Antibody Fv variants against the Cronobacter connector protein AriR

Target, the two-component-system connector protein AriR from Cronobacter: MSPITSETAISVALPDAALADYFHRAGDKLAQEAALLGQIVQSMVSDGAALTHKTIIQQLLDELETTKDVAMGDVIRRTLGIVVDHTLDDR

Starting Fv, with residues numbered sequentially along each chain: VH: QVQLVQSGAEVKKPGASVKVSCKAFGYISNSSVFHWVRQAPGQGLEWVGWILTSGGITRYAQKFQGRVTMTRDTSISTAYMELSRLRSDDTAVYYCARSSLLFPDGDTSWGQGTMVTVSS VL: DIQMTQSPSSVSASVGDRVTIACQASQYINDYLNWYQQRPGKAPQLLIYKASNLRSGVPSRFSGSGSGTDFTLTINSLQPEDFATYYCQQDDRLPVTFGGGTKLEIK

Folding the sequences together gives this model.
Amino acid sequence: MSPITSETAISVALPDAALADYFHRAGDKLAQEAALLGQIVQSMVSDGAALTHKTIIQQLLDELETTKDVAMGDVIRRTLGIVVDHTLDDR
Amino acid sequence: QVQLVQSGAEVKKPGASVKVSCKAFGYISNSSVFHWVRQAPGQGLEWVGWILTSGGITRYAQKFQGRVTMTRDTSISTAYMELSRLRSDDTAVYYCARSSLLFPDGDTSWGQGTMVTVSS
Amino acid sequence: DIQMTQSPSSVSASVGDRVTIACQASQYINDYLNWYQQRPGKAPQLLIYKASNLRSGVPSRFSGSGSGTDFTLTINSLQPEDFATYYCQQDDRLPVTFGGGTKLEIK
Repeated sequence: MSPITSETAISVALPDAALADYFHRAGDKLAQEAALLGQIVQSMVSDGAALTHKTIIQQLLDELETTKDVAMGDVIRRTLGIVVDHTLDDR
Repeated sequence: QVQLVQSGAEVKKPGASVKVSCKAFGYISNSSVFHWVRQAPGQGLEWVGWILTSGGITRYAQKFQGRVTMTRDTSISTAYMELSRLRSDDTAVYYCARSSLLFPDGDTSWGQGTMVTVSS
Repeated sequence: DIQMTQSPSSVSASVGDRVTIACQASQYINDYLNWYQQRPGKAPQLLIYKASNLRSGVPSRFSGSGSGTDFTLTINSLQPEDFATYYCQQDDRLPVTFGGGTKLEIK
């Protein structure tokens, strides 16, 4: 059985096709951002947590506030911006 | 160009609550963030928190946790900050500031400020 | 929380002078540093974002530099309207934090 890729995890679980398509078209340019988002989505699905743009944004904010790694902080910031930019009101 | 107009000055007694409004005129996207920043007389700027228009998600400075609530009403393009259990050292001008993105990017507007005076 | 230290806390200068204001972050913030001007009795206004980008409409006598932890605002050929208080502010991490301010006074 092949390991599940971060793109596959995003495709299956993302609540917004436009957001998934954005990462797909970006390919390797946003690989770290896609991996981070995929990990968050997989963790939330495993925990039975509600999977919405709001809950994803909450989790990204929590990680930004706690990380000590400068490079990971930049990845979190970019991922957060992308998710917010693809979020409709009340989602 | 977004303009922010805040509610008028308030005089409150210790222990009361105050709710300040910040109405935006112009385009407000779901990625807009409303910050609240206060300035006590003769003092510097102190960040109180922010609210993201999308989902109404908030983050507060630790000092205000449990006493501040930020909300927004997207139908009237208005953000609110409510501060409870007021004390004299909450006397300050309270500013709202809005950016068109989650973090400032050059398109940041400030309201005119709302003076909140807490005195017995 | 990231502490932002501004120096000096105040400076006296004359019209035409060059003034430099320093801002230091307690940890690496890349270039996520903004500068604000606050004239007496007015709300703050954004001058510079992401360390060195002038906001539209800000005179070219203002410039920002730095990255990492050490940042500088420079005002060349000081004008009467530049006598104000200046704040640096980081938005790399939450919570957002401001420097203590630098009051620029007429000599």

All structures and binding effects here were computed, so experiments might show something different.

The first step put methionine in place of heavy-chain Ile57 and glutamate in place of light-chain Asp91. Predicted binding of the target deteriorated relative to the start. Ile57, in CDR-H2, had rested against target Lys54, Ile57 and Gln58, while Asp91, in CDR-L3, had held target Arg77 through a salt bridge and a backbone hydrogen bond. The longer side chains may have fitted poorly despite their similar chemistry, but the variant gave no reliable pose to check.

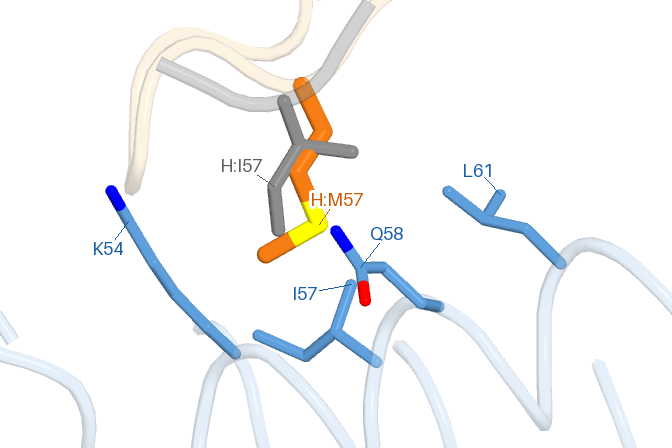
Methionine (orange) in place of heavy-chain Ile57 (gray), with target Lys54, Ile57, Gln58 and Leu61 (blue). Throughout, dashed lines are the polar contacts of just the one model drawn; the description keeps to bonds found in a majority of the models.

The next step introduced leucine in place of heavy-chain Arg59 and tryptophan in place of heavy-chain Phe103. Our calculations indicated that the pair strongly disfavored complex formation. Arg59, in CDR-H2, had formed salt bridges with target Asp62 and Glu65, lain against Leu61 and hydrogen-bonded to the backbone of Gln58. Phe103, in CDR-H3, had packed against target Arg77. The new arrangement was uncertain, and either lost charge pairing or the larger ring could have been responsible.

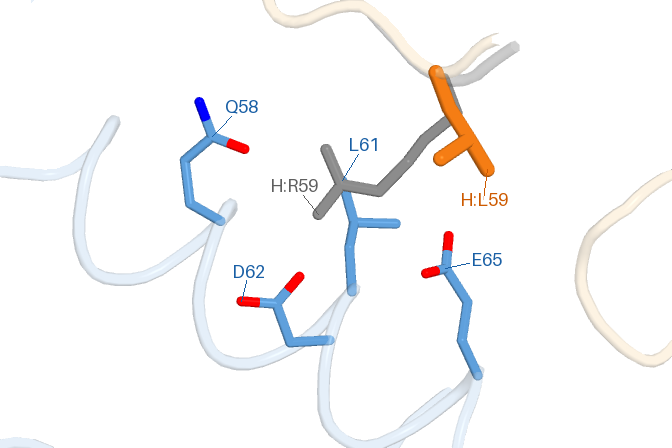
Leucine in place of heavy-chain Arg59, overlaid on the earlier pose, with target Gln58, Leu61, Asp62 and Glu65.

With isoleucine in place of heavy-chain Arg59 and glycine in place of light-chain Asp91, the binder was predicted to hold the target less firmly. It could not be placed with confidence, but neither new residue carried the charge needed for the old salt bridges to target Asp62, Glu65 and Arg77, which plausibly explained the decline.

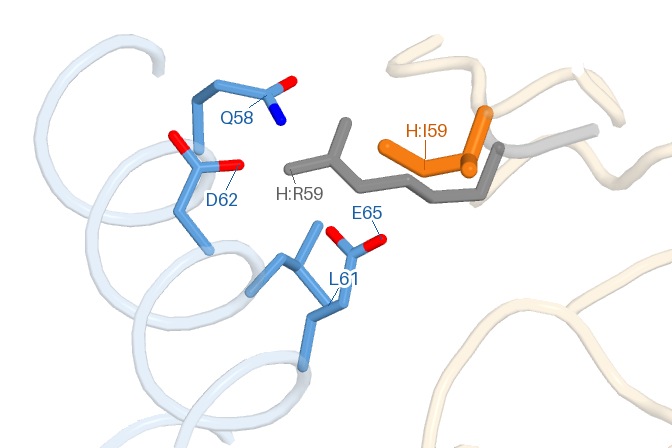
Isoleucine in place of heavy-chain Arg59, with target Gln58, Leu61, Asp62 and Glu65.

After a single edit, aspartate in place of heavy-chain Leu52, computed binding deteriorated sharply. The CDR-H2 leucine had made a hydrophobic contact with target Val84. No dependable pose emerged, but a carboxylate beside valine would probably have had to shed water without gaining a polar partner.

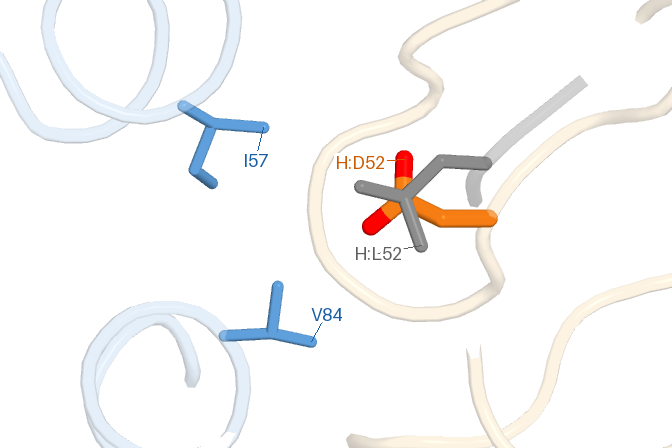
Aspartate in place of heavy-chain Leu52, with target Ile57 and Val84.

Glutamate in place of heavy-chain Gly55, together with tryptophan in place of light-chain Tyr32, disfavored complex formation in our calculations. The backbone of Gly55, in CDR-H2, had hydrogen-bonded to target Lys54, and Tyr32, in CDR-L1, had leaned on target Arg77. Added bulk at either site, or an acid near target Asp90, may have interfered, though the new contacts remained unresolved.

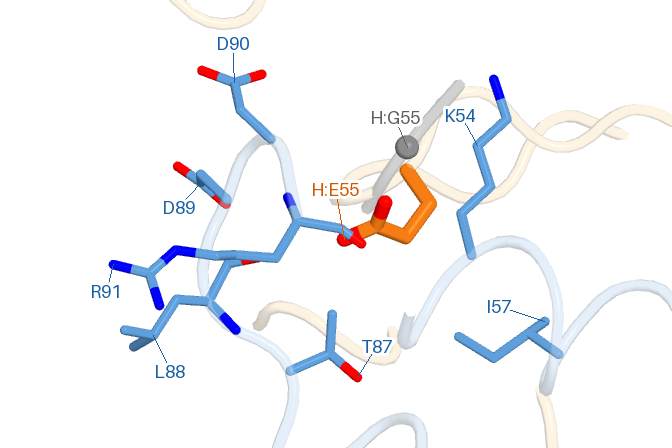
Glutamate in place of heavy-chain Gly55, overlaid on the earlier pose, with target Lys54, Ile57 and Thr87 through Arg91.

With alanine in place of heavy-chain Ser54 and aspartate in place of heavy-chain Arg59, the modelled binder held the target less firmly. Ser54, in CDR-H2, had only grazed target Thr87 and Leu88. Reversing the charge opposite target Asp62 and Glu65 seemed the likelier cause, although the edits were not separated and the pose was unreliable.

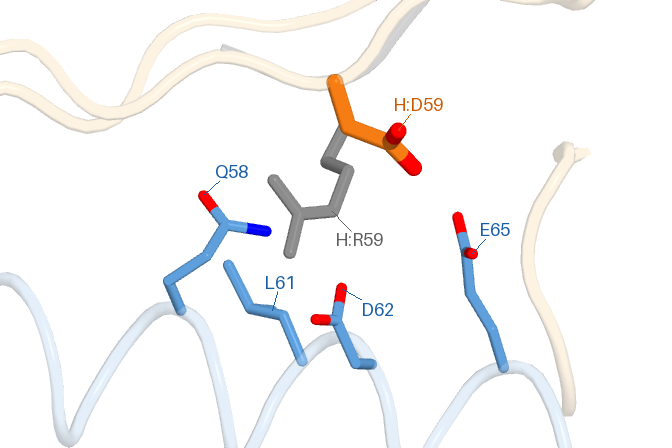
Aspartate in place of heavy-chain Arg59, with target Gln58, Leu61, Asp62 and Glu65.

After valine was put in place of heavy-chain Leu102, in CDR-H3, predicted binding remained comparable. Leucine had sat against target Leu80, and valine contacted both Leu80 and Arg77. Meanwhile, light-chain Asp91 lost its salt bridge to that arginine, perhaps cancelling the gain. The starting Fv remained the best design so far.

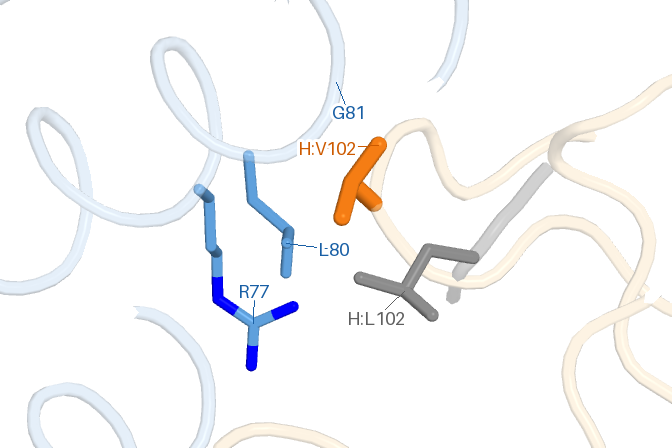
Valine in place of heavy-chain Leu102, the old binder overlaid on the new pose, with target Arg77, Leu80 and Gly81.

Our calculations indicated that leucine in place of light-chain Asp92 favored complex formation. The CDR-L3 aspartate had been close to another negative charge, target Asp74. Leucine instead packed against target Val70 and hydrogen-bonded through its backbone to Arg77. Light-chain Tyr32 also gained packing with target Asp74, while light-chain Leu94 lost its packing with target Glu65. Relief of charge repulsion probably contributed, and this variant became the best design so far.

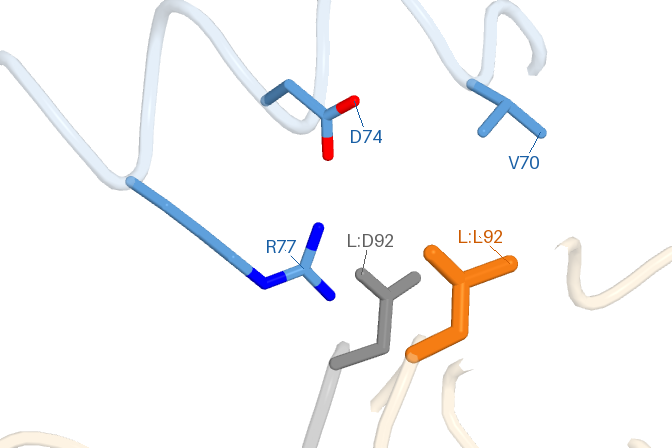
Leucine in place of light-chain Asp92, with target Val70, Asp74 and Arg77.

With serine in place of heavy-chain Gly55 and valine in place of heavy-chain Leu102, that design was predicted to hold the target more firmly. Serine gave up glycine's hydrogen bond to target Lys54 and merely brushed Lys54 and Asp90. Leu102 had only skimmed target Leu61, Leu64 and Leu80 in this background, whereas valine packed against Arg77 and Leu80 and made a backbone hydrogen bond to Arg77.

Elsewhere, heavy-chain Asn30 settled against target Val84 and bonded to its backbone, and light-chain Arg93 gained a bond to the backbone of target Leu64. Heavy-chain Arg59 lost its bond to target Gln58, and light-chain Tyr32 its packing with target Asp74. Valine alone had been neutral in the earlier background, so neither edit could take sole credit. Both were carried forward in the best design so far.

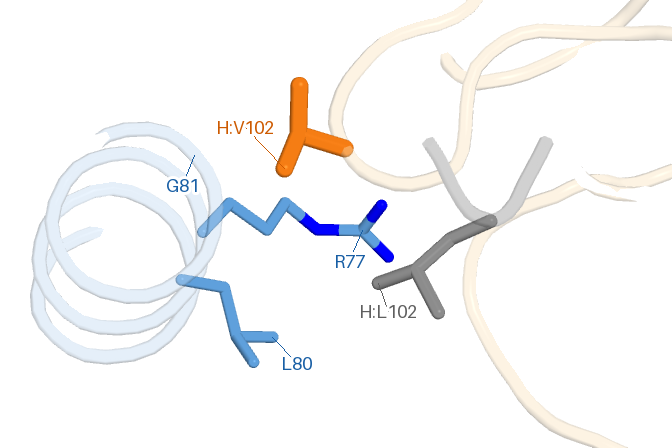
Valine in place of heavy-chain Leu102, the old binder overlaid on the new pose, with target Arg77, Leu80 and Gly81.

The following step put asparagine in place of light-chain Tyr32 and tyrosine in place of light-chain Leu92. Modelled binding deteriorated greatly. Tyr32 had hydrogen-bonded to target Asp74 and lain against Arg77, but the shorter asparagine hardly reached Arg77. Tyr92 kept the backbone bond to that arginine and added packing against it, and heavy-chain Leu101 met target Leu80. However, heavy-chain Asn30 lost its bond to target Val84, and light-chain Asn30 its packing with target Val70. The new ring apparently could not stand in for the one removed.

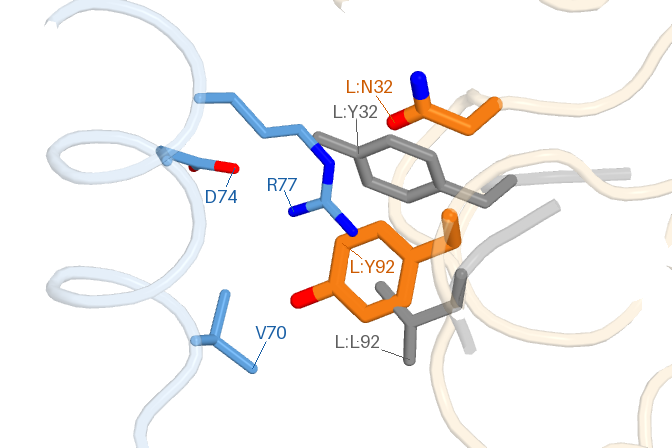
Tyrosine in place of light-chain Leu92 and asparagine in place of light-chain Tyr32, with target Val70, Asp74 and Arg77.

Lysine in place of light-chain Arg93 was calculated to be roughly neutral toward complex formation. The CDR-L3 arginine had hydrogen-bonded to the target backbone at Leu64 and Thr67, and lysine did the same while also reaching the backbone of Glu65. Either long, positive donor seemed to suit the carbonyls at this helix end. The edit was not kept.

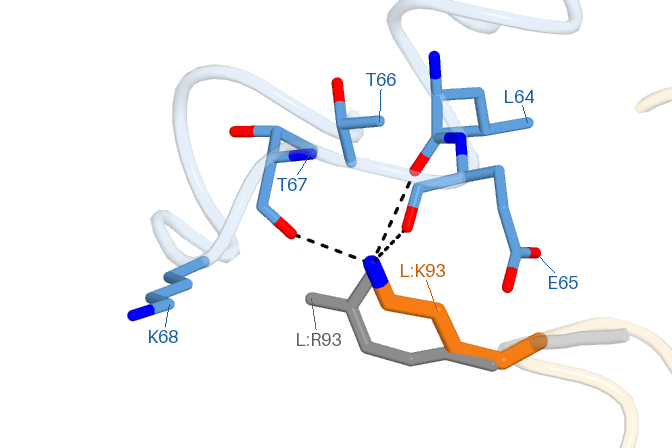
Lysine in place of light-chain Arg93, with target Leu64 through Lys68.

With tyrosine in place of heavy-chain Arg59 and glutamine in place of light-chain Tyr32, the binder was expected to hold the target far less firmly. No trustworthy pose was found. The pair removed both the charge facing target Asp62 and Glu65 and the ring against target Arg77, and either loss may have mattered.

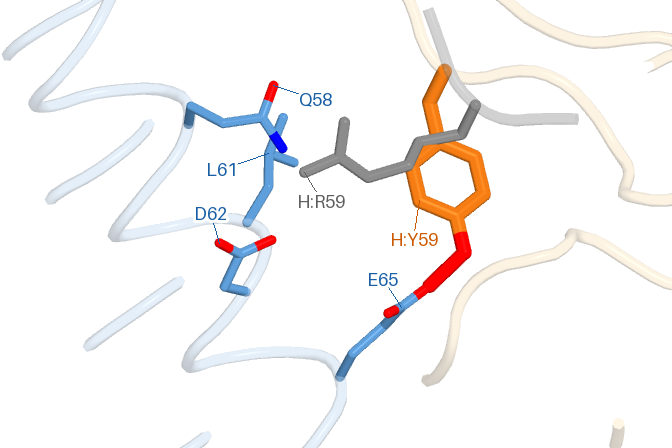
Tyrosine in place of heavy-chain Arg59, with target Gln58, Leu61, Asp62 and Glu65.

Next came arginine in place of heavy-chain Phe103 and aspartate in place of light-chain Leu94, after which predicted binding deteriorated. Phenylalanine had rested on target Arg77 and Arg78, whereas the new arginine found no lasting contact. In CDR-L3, leucine's faint contact with target Glu65 became a close approach between acids. Both edits plausibly suffered from presenting the same charge as the target surface opposite.

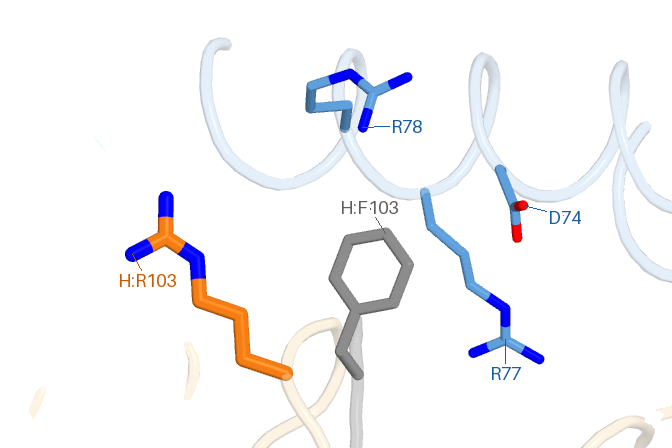
Arginine in place of heavy-chain Phe103, with target Asp74, Arg77 and Arg78.

Our calculations indicated that arginine in place of both heavy-chain Ile57 and light-chain Tyr32 strongly disfavored complex formation. The old side chains had packed against target patches containing Lys54 and Arg77, respectively. Those basic residues might have repelled the incoming arginines, but the structure was too uncertain to show it.

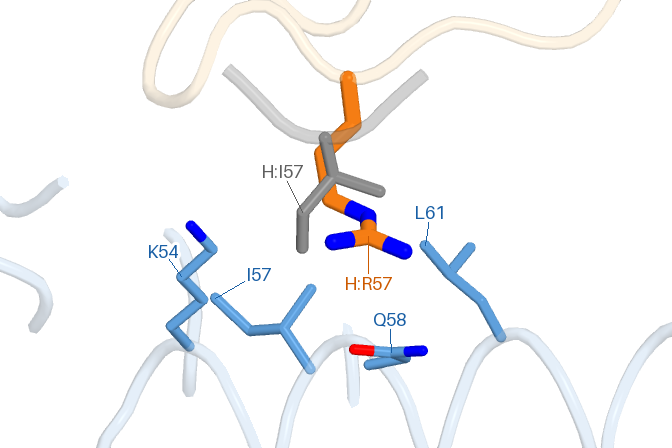
Arginine in place of heavy-chain Ile57, with target Lys54, Ile57, Gln58 and Leu61.

With tyrosine in place of heavy-chain Arg59 and glycine in place of light-chain Arg93, the binder's computed hold on the target was much weaker. Its placement was unclear, but tyrosine could not reproduce the salt bridges to target Asp62 and Glu65, and glycine had no side chain to reach the backbone of Leu64 and Thr67. Neighboring anchors along one stretch of the target were probably lost together.

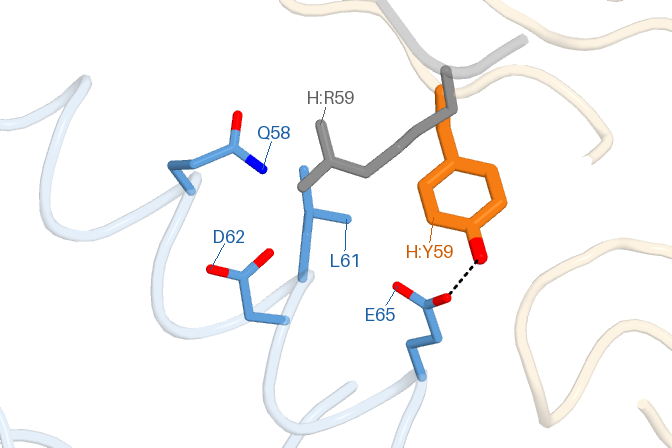
Tyrosine in place of heavy-chain Arg59, with target Gln58, Leu61, Asp62 and Glu65.

After proline was put in place of heavy-chain Leu52, predicted binding fell steeply. In the best design so far, this leucine touched target Ile57 and Val84 only lightly, so its contacts did not explain the size of the loss. Proline restricts the backbone and lacks an amide hydrogen, and may have distorted CDR-H2, though no convincing pose was available.

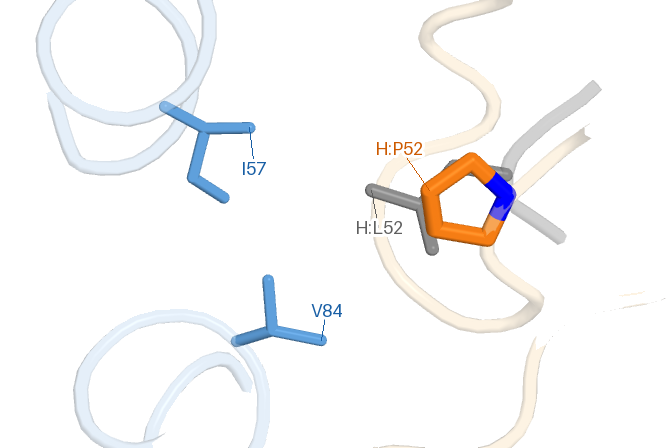
Proline in place of heavy-chain Leu52, with target Ile57 and Val84.

Tyrosine in place of heavy-chain Val102, combined with serine in place of light-chain Arg93, heavily disfavored the complex in our calculations. Tyrosine packed against target Gly81 and bonded to its backbone, abandoning valine's contacts with Arg77 and Leu80. Serine lost the bonds to target Leu64 and Thr67 and only grazed Arg77, and heavy-chain Asn30 lost its bond to target Val84. Excess bulk at one site and insufficient reach at the other were both plausible causes.

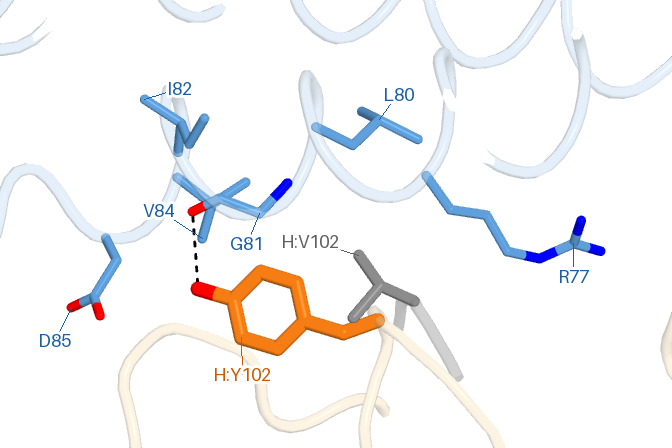
Tyrosine in place of heavy-chain Val102, with target Arg77, Leu80, Gly81 and Val84.

With tryptophan in place of heavy-chain Ser31 and asparagine in place of light-chain Tyr32, the binder was predicted to hold the target much less firmly. Ser31, in CDR-H1, had made glancing contact with target Val84 and Asp85, where tryptophan may have lacked room. The tyrosine that engaged target Asp74 and Arg77 was also gone. The resulting geometry was uncertain, and the two effects could not be separated.

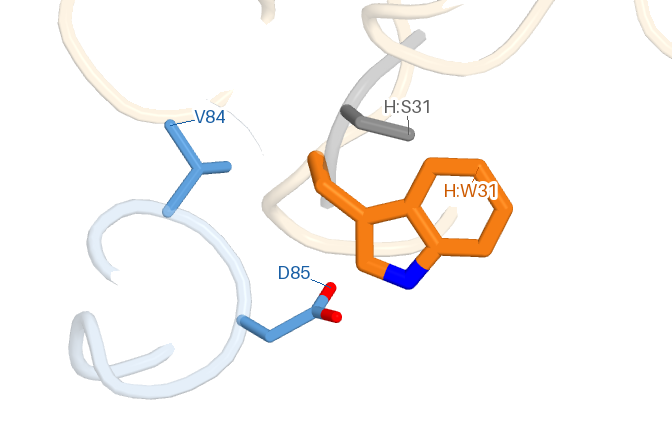
Tryptophan in place of heavy-chain Ser31, with target Val84 and Asp85.

The best design overall carried leucine in place of light-chain Asp92, serine in place of heavy-chain Gly55 and valine in place of heavy-chain Leu102. Its predicted binding was far better than that of the start, and its interface was modelled with moderate confidence.

Final Fv: VH: QVQLVQSGAEVKKPGASVKVSCKAFGYISNSSVFHWVRQAPGQGLEWVGWILTSSGITRYAQKFQGRVTMTRDTSISTAYMELSRLRSDDTAVYYCARSSLVFPDGDTSWGQGTMVTVSS VL: DIQMTQSPSSVSASVGDRVTIACQASQYINDYLNWYQQRPGKAPQLLIYKASNLRSGVPSRFSGSGSGTDFTLTINSLQPEDFATYYCQQDLRLPVTFGGGTKLEIK

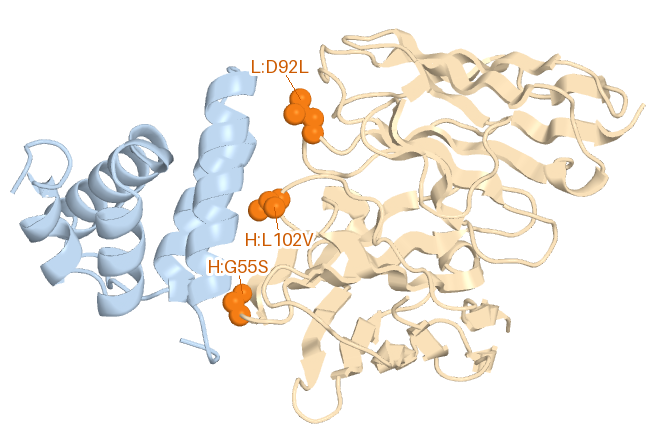
The whole final complex, with the target pale blue, the binder pale orange and side chains differing from the start as orange spheres.

Along the target helix from Lys54 to Glu65, the predictions favored hydrophobic packing from heavy-chain Ile57 and a positive heavy-chain Arg59 facing the acidic pair, with arginine or lysine at light-chain position 93 reaching the backbone at the helix end. Around target Asp74, Arg77 and Leu80, they favored aromatic rings at light-chain position 32 and heavy-chain position 103, an uncharged leucine at light-chain position 92, and a compact aliphatic residue at heavy-chain position 102. Many of these preferences rested on paired edits. Other contacts were never varied: heavy-chain Trp50 with target Leu61, heavy-chain Asn30 with target Val84 and Thr87, and light-chain Tyr28 and Asn30 with target Val70.

The predictions argued against aspartate or proline at heavy-chain position 52, and every variant lacking heavy-chain Arg59 or light-chain Tyr32 fared worse. They also favored keeping acidic binder side chains away from target Asp62, Glu65 and Asp74, and meeting target Lys54, Arg77 and Arg78 with uncharged packing surfaces rather than added arginines.